Engineer: The target is a lipid/polyisoprenoid-binding YceI-like domain-containing protein from a Planctomycetota bacterium, possibly just one domain of it. The binder is a nanobody.

Target sequence: MKYTLLLALPALIAAPLLMNNASTGATAPAIAPSSALKPATFQIDTSHSWILFKVNHLGIGTAWGSFNKFEGSFMLDSEDAANNSVSLTIDPSSVDTNDKKRDDHMKGPDFFNAKEFPTVTFNSTKVSGDGDTFKVTGTLAMLGKEKEIVVTMSKVGEGEDPWGNYRAGFEGSFIIDRTEFGMDYLKEGGLGKQVTMTLAFEGVRE

Starting nanobody: EVQLVESGGGVVQPGGSLRLSCVASRIITRLGVMAWYRQTPGNQRDWLATIWSSGDANYADSVKGRFTVSRDNAKNTVYLQMNSLRPEDTALYYCRDERLLYWGQGTLVTVSS

A model of the two together, with the target as the first chain:
Amino acid sequence: MKYTLLLALPALIAAPLLMNNASTGATAPAIAPSSALKPATFQIDTSHSWILFKVNHLGIGTAWGSFNKFEGSFMLDSEDAANNSVSLTIDPSSVDTNDKKRDDHMKGPDFFNAKEFPTVTFNSTKVSGDGDTFKVTGTLAMLGKEKEIVVTMSKVGEGEDPWGNYRAGFEGSFIIDRTEFGMDYLKEGGLGKQVTMTLAFEGVRE
Amino acid sequence: EVQLVESGGGVVQPGGSLRLSCVASRIITRLGVMAWYRQTPGNQRDWLATIWSSGDANYADSVKGRFTVSRDNAKNTVYLQMNSLRPEDTALYYCRDERLLYWGQGTLVTVSS
């Protein structure tokens, strides 16, 4: 069971900048500004990360779902975005549309066929960007097919957490065409071909 | 770059057991999602088991209850314990890094009397 981390706001004497530093009157290492942070690998904290999708249903409504089991990592280099990277592995059998019968159907041959294709993966091949916005090009592998996609990700923030770890957060949204991976069930029968993916990741620096 | 080396294959009688190992020789930080597959001549590789960084595991129906995947992150090693082996389990067994999509070279398991 995932825990929801509550960001405790400690009782500090002054403005939020003191939350980035050690206690007053003691020598403490300063947290480097985000723009000067050395290259580092972050492990995705799945209890504070989400992979969501939505698709048109019947031209009438929007069907939502999530994947509840995944893991991954990303590299951040604040000096050179070209050194950034991301790798993500998703368990498609963790699909959750709030309906057990639908979820069971989606694990089967009409959708993810998870017994034959037990993972969905994304591995970046190129990252570019400036400031807080990144263009991530990479290979999405699903249903035994690989396709290059481009995802725009925005940095939400970074900094030290109350437990002494350094965290960085990103979010983004992109659209894929499920039929390009051979996921053809109801492609002409009221289930949209375009799937909007929404990603929100929080990573912990190693 | 990750390099994967399987070992532990061999010849075993029906009903016997083998334990396969997969050592990642160039792991930078930690072993990610790992899986075992097998292949017989003329066929595509069949998925058998996946083990996640947490230790959680998923199994194909054909091996559930007979095979157990496990990991030792300190040794960058994944294991496949194969029990109650049958002649149809004869195959080349591969491990795969499911994050980076790298394959090992395989280790041969032969189940015959």

Where is the site?

Analyst: It spans strand residues of the target, including E71, T89 and N123, and loop residues such as K69, P118 and E206. Numbering is sequential along each chain, with no antibody scheme. All structures and outcomes here are computed predictions, untested by experiment.

Engineer: The starting nanobody is our reference, the best design so far. The first step replaces R to N at position 30 in CDR1 and S to F at 53 in CDR2. R30 forms a salt bridge with target E206, and S53 hydrogen-bonds to target E71.

Analyst: The predicted effect is strongly negative, with no reliable pose. Asparagine lacks the charge and phenylalanine the hydroxyl, so either could contribute.

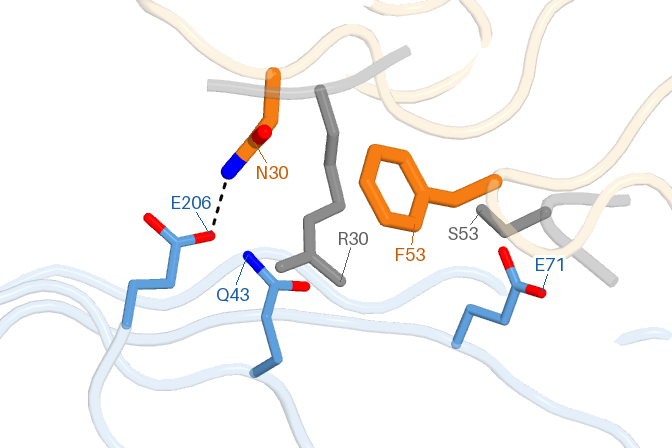
Binder replacements R30N and S53F near target Q43, E71 and E206, with old side chains gray, new ones orange and target residues blue. These views use one predicted model apiece and draw its polar contacts as dashes; some don't hold up in repeat predictions, and the text doesn't count them.

Engineer: What about R to N at 30 with S to V at 53, at those same contacts?

Analyst: Again the predicted effect is large and negative, and the placement is uncertain. Valine is smaller than phenylalanine but likewise offers E71 no side-chain hydrogen bond.

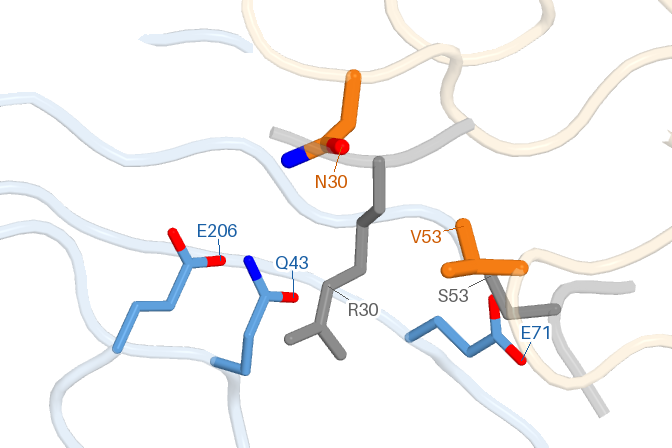
R30N and S53V near target Q43, E71 and E206.

Engineer: And R to Y at 99 in CDR3? R99 rests against target S87, and its backbone hydrogen-bonds to N123.

Analyst: This has a strongly negative predicted effect. No dependable pose emerges, but a rigid ring may fit poorly where flexible arginine lies.

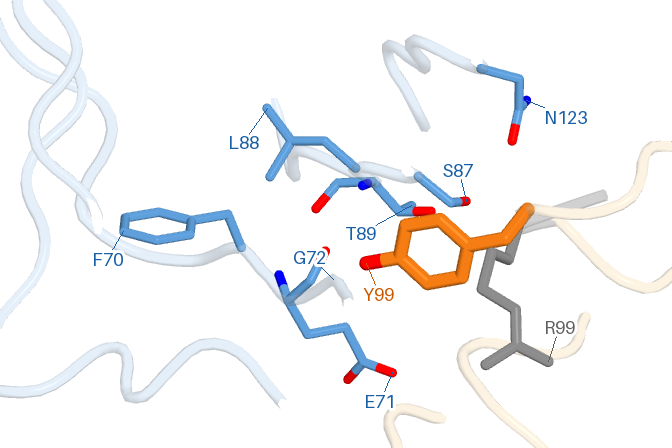
R99Y overlaid on the reference pose, near target E71, S87, T89 and N123.

Engineer: Next is V to T at 33 in CDR1. V33 sits against target E71 and T89, with a backbone hydrogen bond to E71.

Analyst: The predicted effect is sharply negative, leaving the pose unresolved. Threonine has nearly valine's shape, so the likely cost is a hydroxyl where a methyl packs.

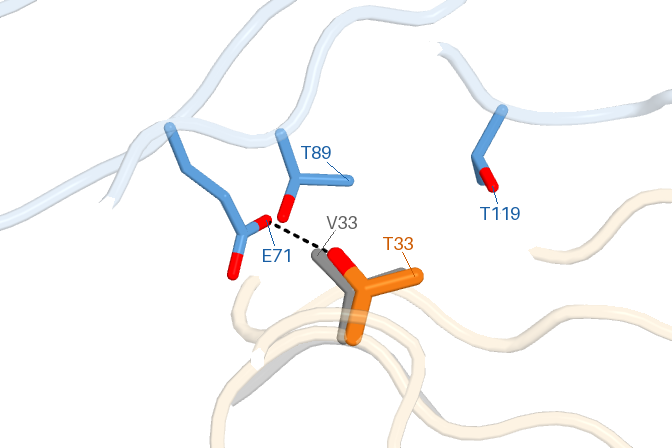
V33T near target E71, T89 and T119.

Engineer: Back at the E206 and E71 contacts, how about R to Y at 30 with S to N at 53?

Analyst: The predicted effect is negative, though less than for the earlier pairs, and the pose remains uncertain. Asparagine's polarity may suit E71 better than a hydrophobic group, but position 30 also differs.

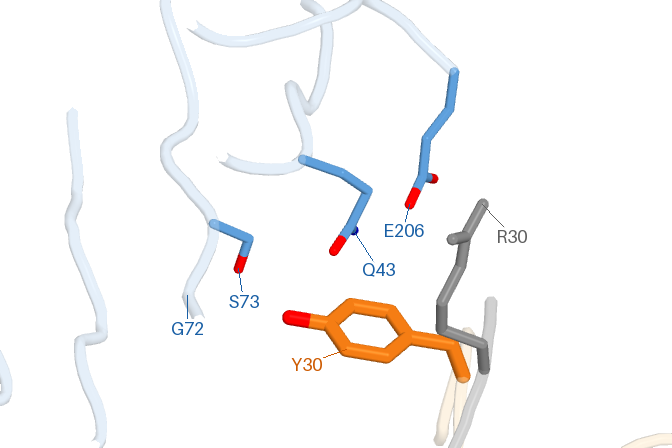
R30Y overlaid on the reference pose, near target Q43, S73 and E206.

Engineer: What does R to Q at 30 do alone, in place of the E206 salt bridge?

Analyst: Its predicted effect is neutral, so R30 stays. Glutamine only grazes target Q43 and E206. The salt bridge appears dispensable, which casts suspicion on position 53 in the paired replacements without proving it.

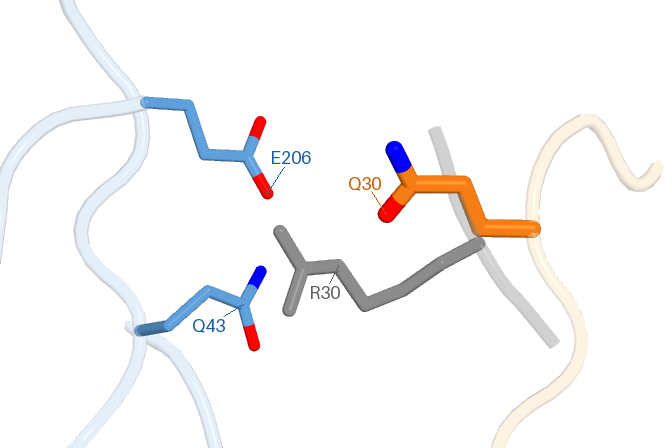
R30Q near target Q43 and E206.

Engineer: Now V to N at 33, against E71 and T89, with L to F at 101 in CDR3. L101 skims target T121, N123, A141 and E146.

Analyst: A large negative effect is predicted, without a trustworthy pose. That fits position 33 disfavoring polar groups, although the phenylalanine could also matter.

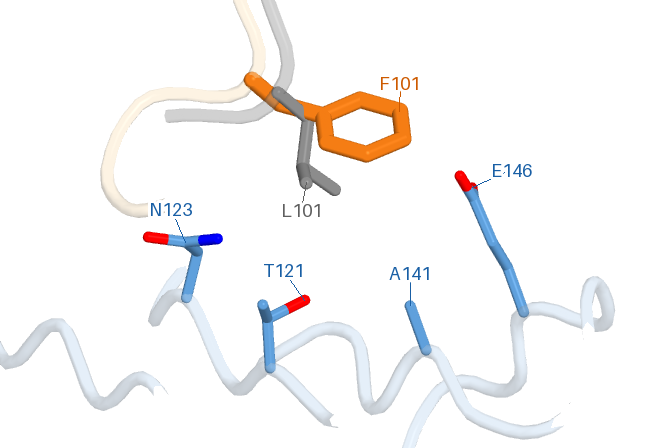
L101F overlaid on the reference pose, near target T121, N123, A141 and E146.

Engineer: What about T to S at 50 in CDR2 with E to Y at 98 in CDR3? T50 brushes target P118, and E98 lies against T119.

Analyst: The predicted effect is positive, and both enter the reference. S50 still brushes P118. Y98 covers T119 and T121, and its backbone hydrogen-bonds to N123, while R99 loses that bond. The ring's broader packing is a plausible reason, though the replacements come together.

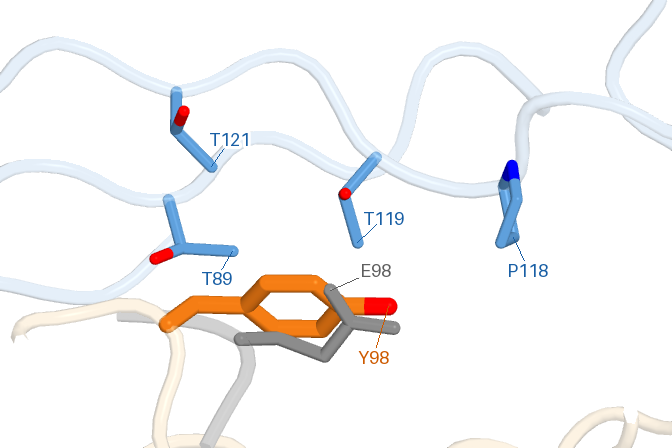
E98Y near target T89, P118, T119 and T121.

Engineer: Then comes L to I at 31 in CDR1, with S to T at 50. L31 has no lasting target contact, and S50 just reaches P118.

Analyst: Together they give a positive predicted effect and make the new reference. Their contacts are essentially unchanged and don't explain the gain. Still, with threonine restored, S50 is evidently unnecessary.

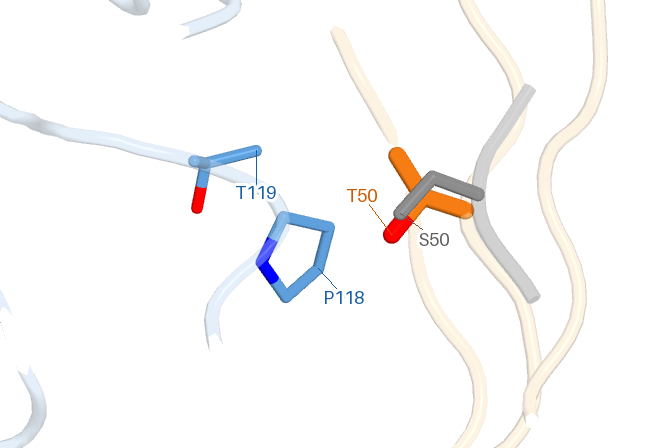
S50T near target P118 and T119.

Engineer: How does L to K at 101 fare? In this reference, L101 makes no persistent contact.

Analyst: The predicted effect is negligible, and leucine stays. Lysine finds no regular partner either, probably leaving its charge in solvent.

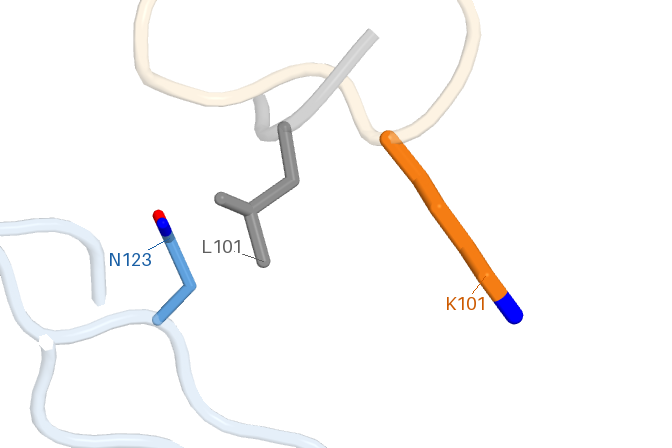
L101K near target N123.

Engineer: And T to E at 29, a CDR1 position with no stable hold on the target?

Analyst: Neutral is the predicted effect, so T29 remains. The glutamate comes near target E206, but water may screen the repulsion between them.

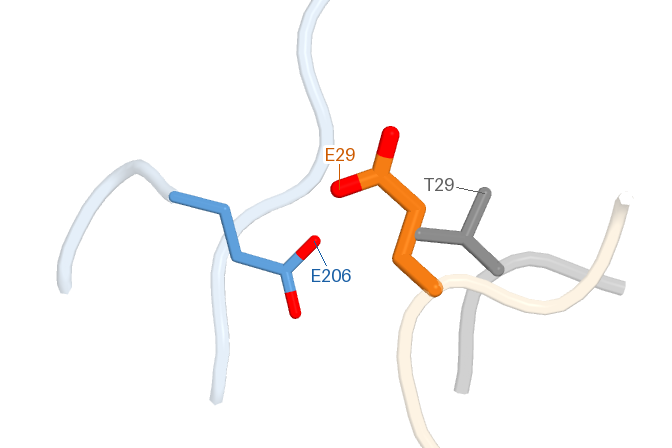
T29E near target E206.

Engineer: In CDR2, take W to T at 52 with S to I at 54. W52 packs against target K69, F70, E71, T89, I90 and D91, while S54 grazes E71.

Analyst: The predicted effect is heavily negative, and no convincing pose forms. Threonine can hardly cover the surface that tryptophan does, which is the likely cause, though I54 may contribute.

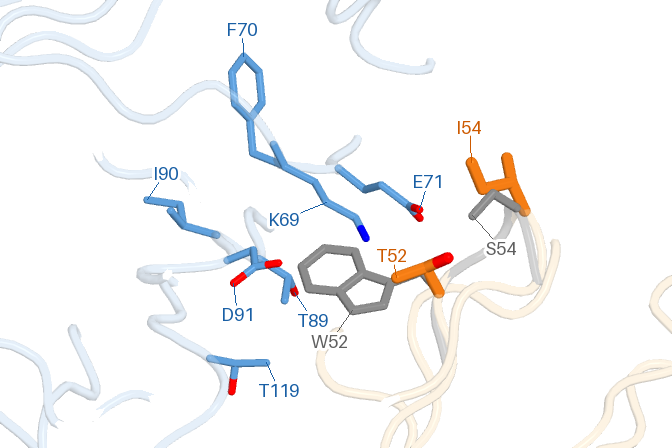
W52T and S54I overlaid on the reference pose, near target K69, F70, E71, T89, I90 and D91.

Engineer: What about L to Y at 100, in CDR3 and without consistent target contact?

Analyst: It brings a large negative predicted effect. Y100 doesn't engage the target either. Binder R99 gains a hydrogen bond to target S73, but Y98 loses its T121 packing and N123 bond, and R30 loses its packing on Q43. The ring may reshape CDR3 and shift the binder.

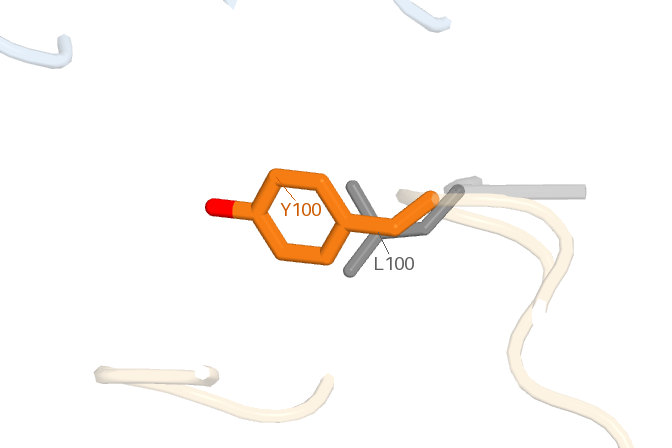
L100Y, with no target residue close enough to draw.

Engineer: Consider T to I at 50, where threonine lightly touches P118.

Analyst: The predicted effect is positive, and I50 joins the reference. It makes light contact with both P118 and T119. A larger nonpolar side chain may suit the proline ring, though such slight contacts are thin evidence.

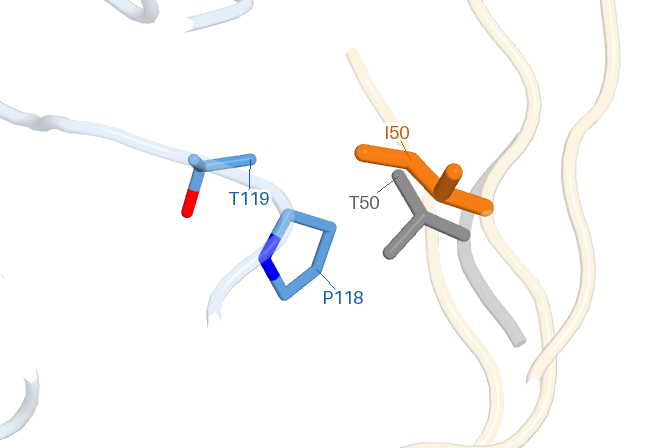
T50I near target P118 and T119.

Engineer: And Y to E at 98 with L to K at 101? Y98 now lies across target T89, T119 and T121 and bonds to N123 through its backbone. L101 has no regular contact.

Analyst: Here the predicted effect is negative, so neither is kept. E98 packs and hydrogen-bonds with T119, K101 does both with T121, and R99 regains the backbone bond to N123. Since K101 alone is neutral in an earlier reference, losing the ring is the likelier cause, despite the added hydrogen bonds.

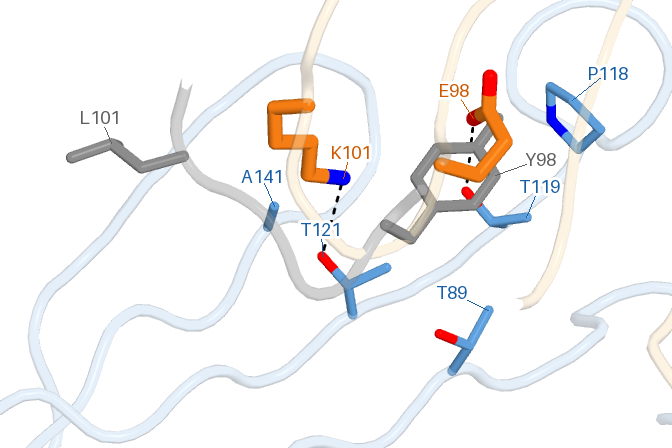
Y98E and L101K near target T89, P118, T119, T121 and A141.

Engineer: Which design is best overall?

Analyst: The reference carrying L to I at 31, T to I at 50 and E to Y at 98. Its predicted effect relative to the start is strongly positive, and its interface is modelled with confidence.

Final nanobody: EVQLVESGGGVVQPGGSLRLSCVASRIITRIGVMAWYRQTPGNQRDWLAIIWSSGDANYADSVKGRFTVSRDNAKNTVYLQMNSLRPEDTALYYCRDYRLLYWGQGTLVTVSS

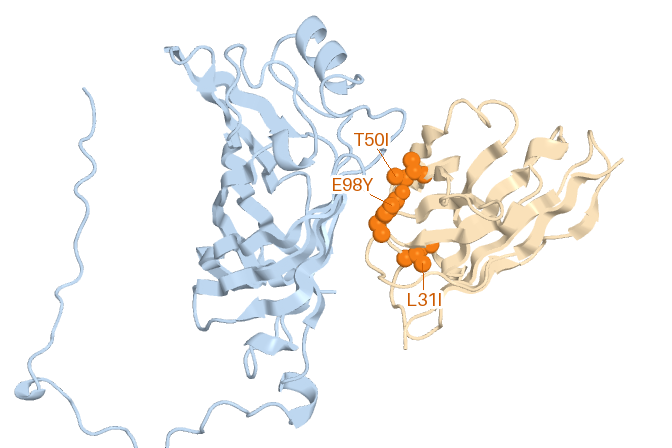
The final complex, target pale blue and binder pale orange, with side chains that differ from the start as orange spheres.

Engineer: So what does this target want from a binder?

Analyst: The predictions favor a broad aromatic at binder position 52 over the target's K69 and D91 patch, nonpolar valine at 33 against E71 and T89, and tyrosine at 98 across T89, T119 and T121. Around these, they favor keeping small, polar S53 bonded to E71 and R99 against S87, with isoleucine at 50 near P118. Binder D56 pairs with K69 and framework W47 rests on P118, though neither is varied.

Charge seems to matter little at binder positions 29, 30 and 101. The predictions argue against polar replacements at 33 and tyrosine at 99 or 100 and, less certainly because those replacements come in pairs, against shrinking W52 or putting a hydrophobic group at 53.